# Mutating a minibinder against nitrogen regulatory protein P-II

The target is bacterial nitrogen regulatory protein P-II.

Target sequence: MNEIKLHPLKKLEIILQGEHREFATDLLDRAGVKGYTIIGNLSGKGAHGMYEGHLMFNEDDVLIMIIAAVPPSLFDSLLEGFLPFFEAHSGVILVSDIQVGRLVKFMG

Starting binder sequence: MKEYRARLVEYLNKDGETVYVLEVLEDGEWVSYPLDEEDEDFDPDDEDNEVLSVFEWPSPLSESDDIEVLIEMAKGIVKVLRKARQ

Modelled complex:
């Protein structure tokens, strides 16, 4: 049995309004994050009310989630890039420690 | 109707040093805001400067996006960019 190697990473779940999608992806790209997945058309509840997804009309008004698994070495700088944004705009960044069984080029 | 936009510009100055400047489009002209005291004397219009990169906010600013908020966001972005260049 070959040894299966798991790689410790940070999982970021970045929830924000769709109008800010390009800000977040540009920041991730420039940080050197190699990949992320975007889940659109979300509904939820924040401290200031309910958000509902709509298929009809304006994607800027819906919540999205961006999921990225990043090397721990990038984590502190990414937080420093995103936290001031969330002080000014609705949204949240959820962080968990994960292990990844498939080799993904997060380190470059 | 006037459009307010912001961008973070990375300059290479004549001494070979990287300088980051927040620029806000105000009344059709870009106004520069230095991000710390060390860069207050930097002249972005100096012909010897080179623009290395631009990070532009994707949507127009609103009145709720005051300059103090934009400066703090820009400082956070600079930390990401500096780390990536190591």
């Amino acid at each position: 049995m070959n040894e299966i190697k798991l790689h410790p990473l940070k999982k970021l779940e970045i929830i924000l309004q769709g109008e800010h999608r390009e800000f977040a992806t540009d920041l991730l790209d420039r940080a050197g994050v190699k990949g992320y997945t975007i889940i659109g058309n979300l509904s939820g509840k924040g401290a200031h009310g309910m958000y509902e997804g709509h298929l009809m009309f304006n994607e800027d008004d819906v919540l999205i989630m961006i999921i990225a698994a990043v090397p721990p070495s990038l984590f502190d700088s990414l937080l420093e890039g995103f936290l001031p944004f969330f002080e000014a705009h609705s949204g949240v960044i959820l962080v968990s420690d994960i292990q990844v069984g498939r080799l993904v080029k997060f380190m470059g | 109707m006037k459009e307010y936009r912001a961008r973070l510009v990375e300059y290479l100055n004549k001494d070979g040093e990287t300088v980051y400047v927040l620029e806000v489009l105000e009344d059709g002209e870009w106004v520069s805001y230095p991000l710390d005291e060390e860069d207050e004397d930097f002249d972005p219009d100096d012909e010897d400067n080179e623009v290395l990169s631009v990070f532009e906010w994707p949507s127009p600013l609103s009145e709720s996006d005051d300059i103090e908020v934009l400066i703090e966001m820009a400082k956070g972005i600079v930390k990401v960019l500096r780390k990536a260049r190591q």

All structures and mutation effects described here come from computation, not measurement.

## Candidate 1: V80A

Does V80A leave predicted binding unchanged?

Result: No, it falls sharply. In the binder's helix, Val80 rests against the target's Leu27, Ala31 and Ser77. With alanine, no reliable complex is predicted, probably because one methyl group cannot fill this largely nonpolar patch.

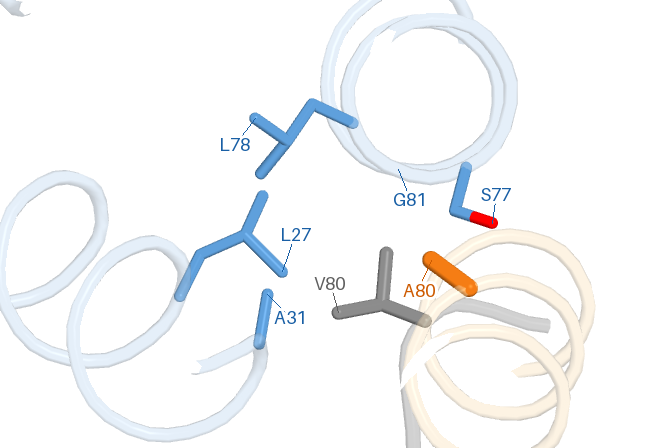
V80A near target Leu27, Ala31 and Ser77, with the old side chain gray, the new one orange and target residues blue. Each close-up shows one of several predicted models, with close polar atoms joined by dashes; the text follows the consensus of the predictions, so the two can differ.

## Candidate 2: E37P and I71K

How does binding shift, if at all, with E37P and I71K?

Result: Predicted binding shifts upward, and this becomes the running best, carrying both mutations forward. Neither loop position 37 nor helix position 71 of the binder touches the target consistently, before or after, so contacts do not explain the gain.

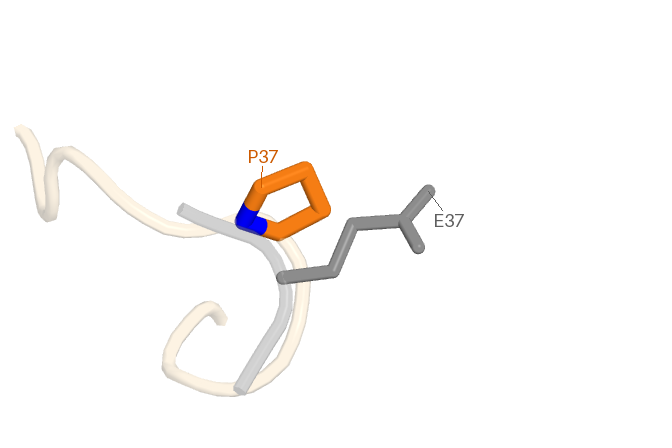
E37P, with no target residue close enough to draw.

## Candidate 3: E72K

How would E72K change engagement with the target?

Result: It greatly weakens modelled engagement. The binder's helical Glu72 only grazes target Pro84, yet lysine leaves the placement uncertain. So small a contact explains little, though reversing the charge may disturb the helix's surroundings.

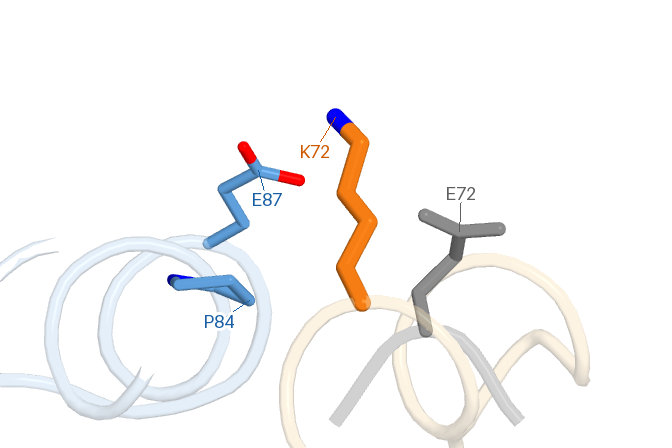
E72K near target Pro84 and Glu87.

## Candidate 4: L61D and L81Q

Does the L61D and L81Q variant bind better or worse than the running best?

Result: Worse; predicted binding drops. On the binder's fourth strand, Asp61 loses leucine's faint contact with target His89. In the helix, Gln81 lies against target Arg30, as leucine does, and adds a hydrogen bond to it. That bond evidently does not offset the cost of replacing two nonpolar side chains.

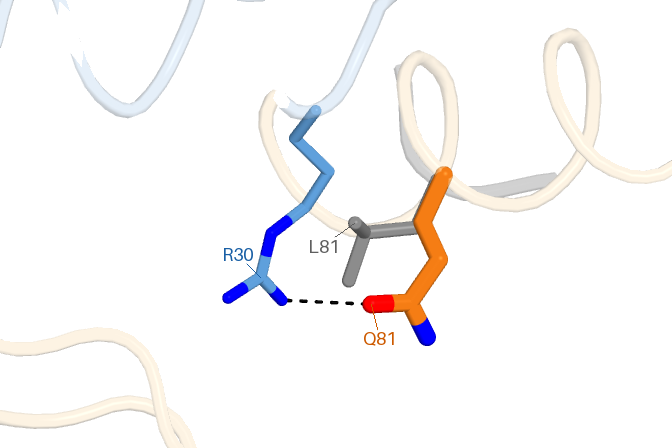
L81Q beside target Arg30.

## Candidate 5: F55M and G76E

Would you keep or drop F55M with G76E?

Result: Drop it; predicted binding suffers badly, and no dependable complex emerges. The binder's Phe55, on the fourth strand, spans target Phe23, Asp26, Leu27 and Arg30, while its helical Gly76 skims Glu80 and Gly81. Methionine may cover less surface, and glutamate may crowd or repel Glu80.

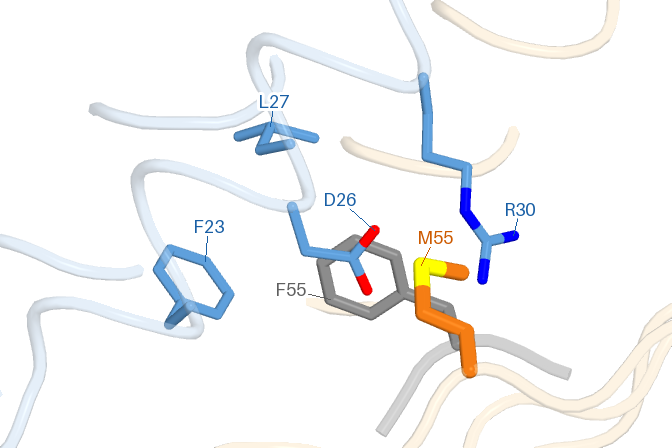
F55M laid onto the earlier pose, near target Phe23, Asp26, Leu27 and Arg30.

## Candidate 6: L61V and I77K

What is the expected effect of L61V with I77K?

Result: It is expected to diminish binding greatly, with no clear docking position. The binder's Leu61 hardly reaches target His89, whereas its helical Ile77 sits on Leu27. A charge against that leucine is the likelier problem, though neither mutation is tested alone.

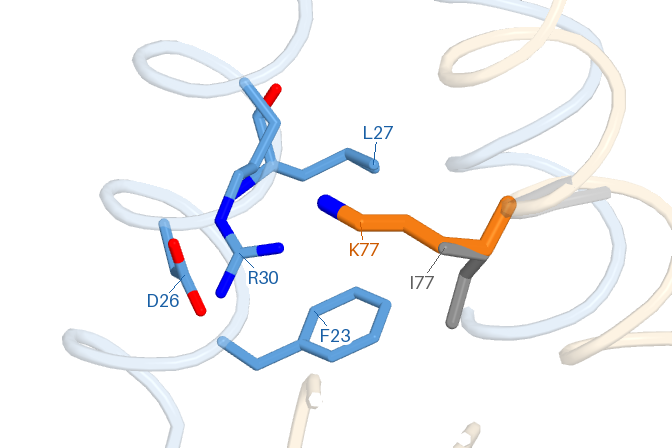
I77K laid onto the earlier pose, near target Phe23, Leu27 and Arg30.

## Candidate 7: K2E and L81S

Do K2E and L81S leave predicted binding unchanged?

Result: No, it goes down steeply, and the complex becomes uncertain. The binder's Lys2, on the first strand, has no lasting target contact. Its Leu81 leans on target Arg30, and serine may be too short to do so.

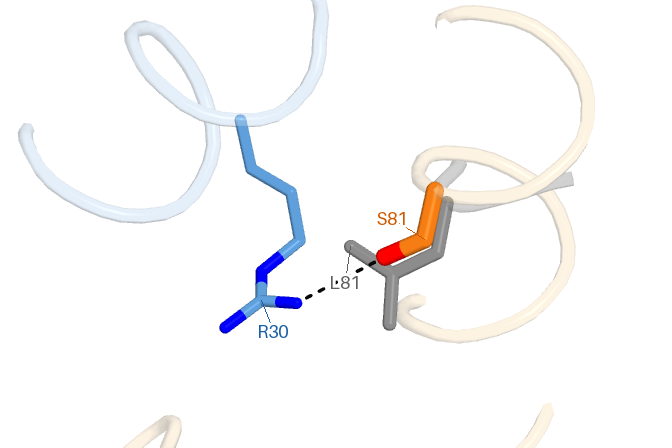
L81S beside target Arg30.

## Candidate 8: L81K and K83Y

Which way does binding shift with L81K and K83Y?

Result: Predicted binding shifts far downward, leaving no trustworthy pose. In the running best, the binder's helix sets Leu81 against target Arg30 and Lys83 against Ser77. Lysine could repel the arginine, and tyrosine could be too bulky beside the serine.

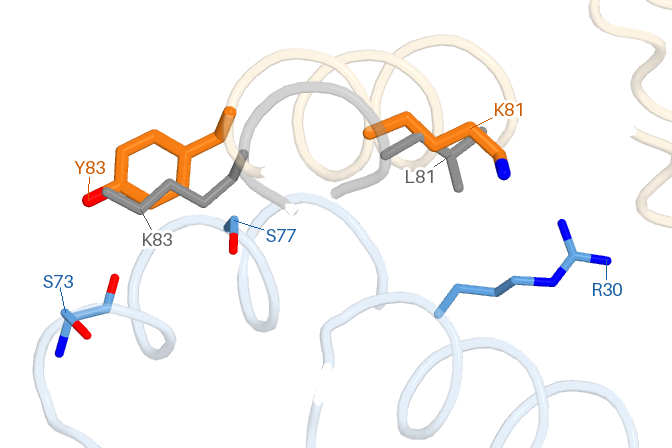
L81K and K83Y laid onto the earlier pose, near target Arg30, Ser73 and Ser77.

## Candidate 9: K2N and K83E

How would K2N and K83E change engagement?

Result: They weaken predicted engagement severely, and the binder has no clear placement. Of the two original lysines, only Lys83 steadily touches the target, at Ser77. Glutamate may lack its reach or bring an unsuitable charge, although K2N could contribute.

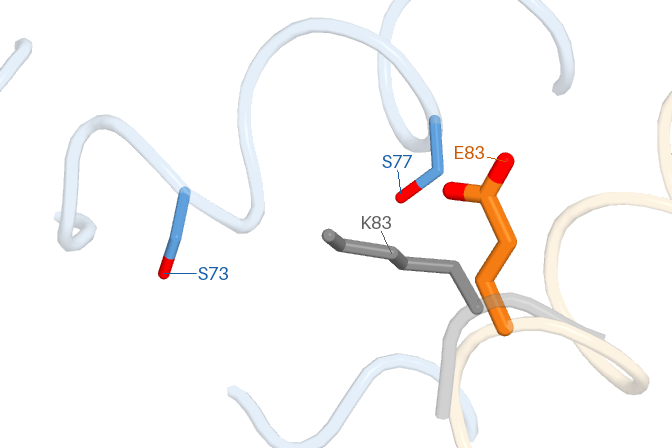
K83E near target Ser73 and Ser77.

## Candidate 10: F55I

Is F55I better or worse than the running best?

Result: Worse; predicted binding drops and the pose is in doubt. Isoleucine keeps binder position 55 nonpolar but removes the ring that meets target Phe23, Asp26, Leu27 and Arg30. This single mutation suggests that a broad, flat shape matters here.

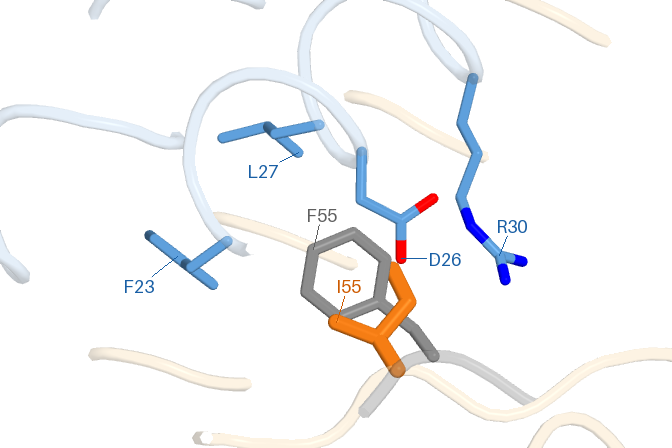
F55I near target Phe23, Asp26, Leu27 and Arg30.

## Candidate 11: V54S

Would you keep V54S or drop it?

Result: Drop it; modelled binding suffers. Both valine and serine at this binder position hydrogen-bond to target Arg30 through the backbone, so the contacts do not account for the loss. Valine, which favors strands, may hold the fourth strand in shape better.

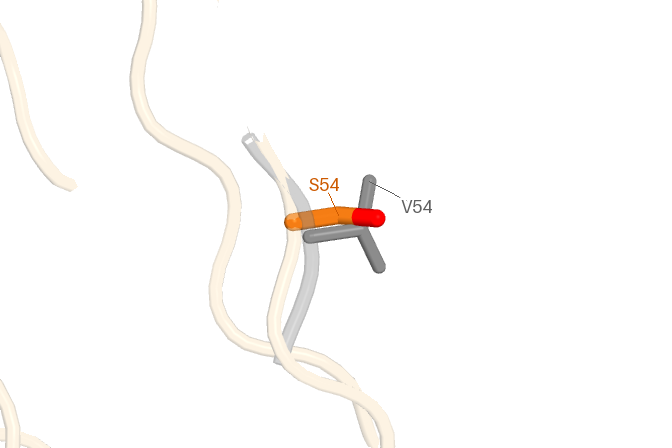
V54S, with no target residue near enough to show.

## Candidate 12: P58T

What is the expected effect of P58T?

Result: It is expected to enhance binding greatly, and it joins the running best. On the binder's fourth strand, Pro58 rests on target Phe23, while Thr58 only brushes His20. The neighboring binder residue Ser59 gains a hydrogen bond to target His89, so removing proline's rigid ring may let the backbone settle more favorably.

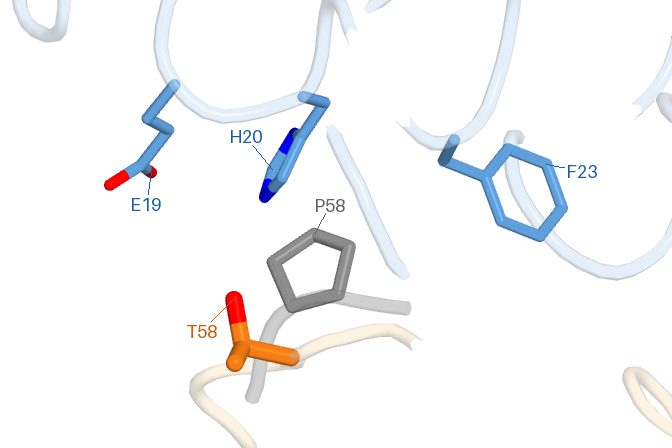
P58T near target Glu19, His20 and Phe23.

## Candidate 13: L61F and L81I

Do L61F and L81I leave predicted binding unchanged?

Result: No, it falls far below the new running best, without a convincing complex. The binder's Leu61 lightly touches target Ala88 and His89, and its Leu81 meets Arg30. Both replacements are nonpolar, so shape may be responsible: a larger ring at 61, or earlier branching at 81.

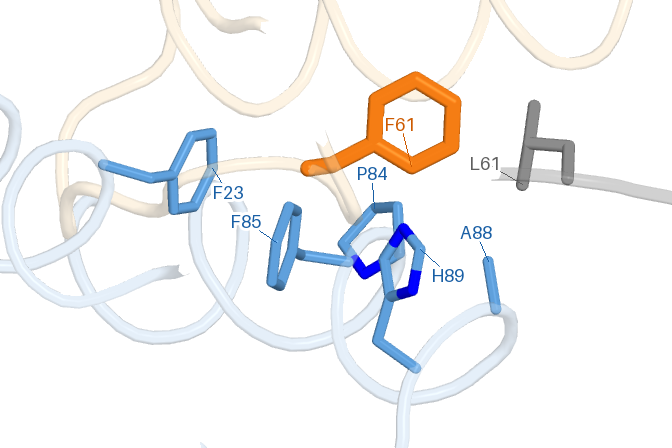
L61F laid onto the earlier pose, near target Phe85, Ala88 and His89.

## Candidate 14: P60Y and G76K

What shift in binding comes with P60Y and G76K?

Result: Predicted binding shifts strongly downward, and the docking is unresolved. The binder's Pro60, on the fourth strand, sits against target His89, and its Gly76 lies close to Glu80 and Gly81. Tyrosine may crowd the histidine. Position 76 has now fared badly with either charge, hinting at limited room, though both mutations come with a partner.

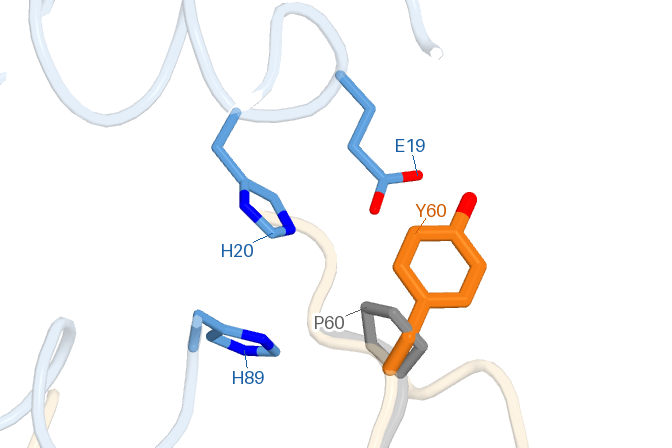
P60Y laid onto the earlier pose, near target Glu19, His20 and His89.

## Candidate 15: E56Q and M73Y

How would E56Q and M73Y change engagement?

Result: They weaken computed engagement sharply, leaving no reliable arrangement. The binder's Glu56, on the fourth strand, just reaches target Asp26, while its helical Met73 nestles against Phe85. A rigid tyrosine may not fit where flexible methionine does.

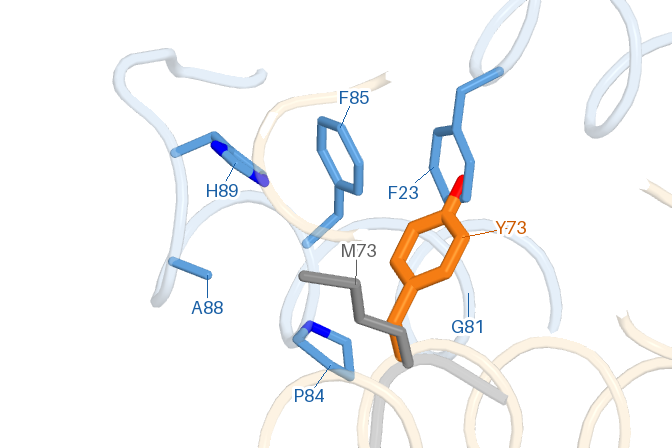
M73Y laid onto the earlier pose, near target Phe23, Pro84 and Phe85.

## Candidate 16: S53Y and M73Y

Does S53Y with M73Y bind better or worse than the running best?

Result: Much worse in the prediction, again with an uncertain pose. The binder's Ser53, on the fourth strand, makes only marginal contact with target Arg30. A second loss on replacing Met73, which contacts target Phe85, points toward Tyr73 without isolating it.

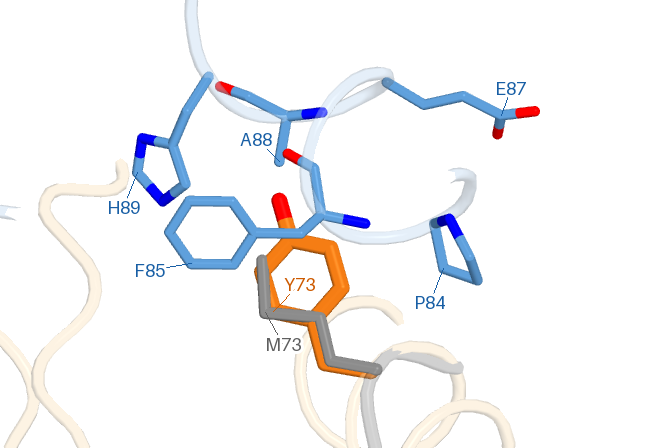
M73Y laid onto the earlier pose, near target Pro84, Phe85 and His89.

## The final design

The best design overall is candidate 12, carrying E37P, P58T and I71K. Its predicted binding is far better than the starting binder's, and its interface is modelled with confidence.

Final binder sequence: MKEYRARLVEYLNKDGETVYVLEVLEDGEWVSYPLDPEDEDFDPDDEDNEVLSVFEWTSPLSESDDIEVLKEMAKGIVKVLRKARQ

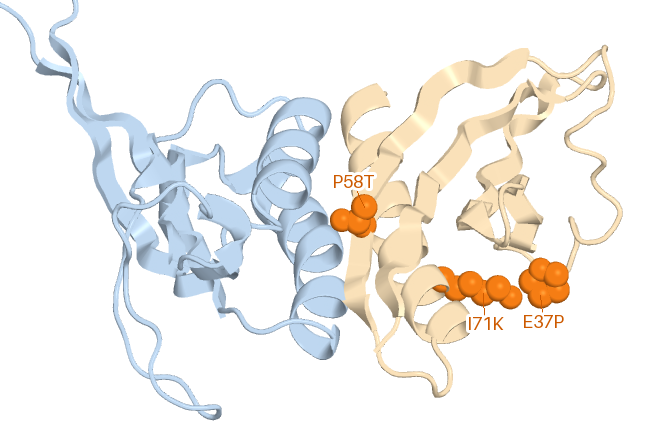
The final complex, with the target pale blue, the binder pale orange and the changed side chains as orange spheres.

## What this target wants from a binder

The predictions favor a strand and a helix that together cover the target's nonpolar patch around Phe23, Leu27 and Phe85. On the binder's strand, they favor aromatic Phe55 across that patch's Phe23 and Leu27, and Val54 with its backbone bond to target Arg30. Trp57 also meets target Phe23. Threonine is preferred to proline at 58, with Ser59 and Pro60 engaging target His89.

On the binder's helix, the favored design has nonpolar Met73 against target Phe85, Ile77 against Phe23 and Leu27, Val80 against Leu27, Ala31 and Ser77, and Leu81 against Arg30. Its Lys79 forms a salt bridge with target Glu80, and its Lys83 contacts Ser77.

Single mutations argue against shrinking Val80, swapping Phe55 for isoleucine, putting serine at 54 or reversing Glu72's charge. Paired mutations argue more tentatively against charge at 77, large side chains at 60 or 76, tyrosine at 73, and replacing Leu81 or Lys83.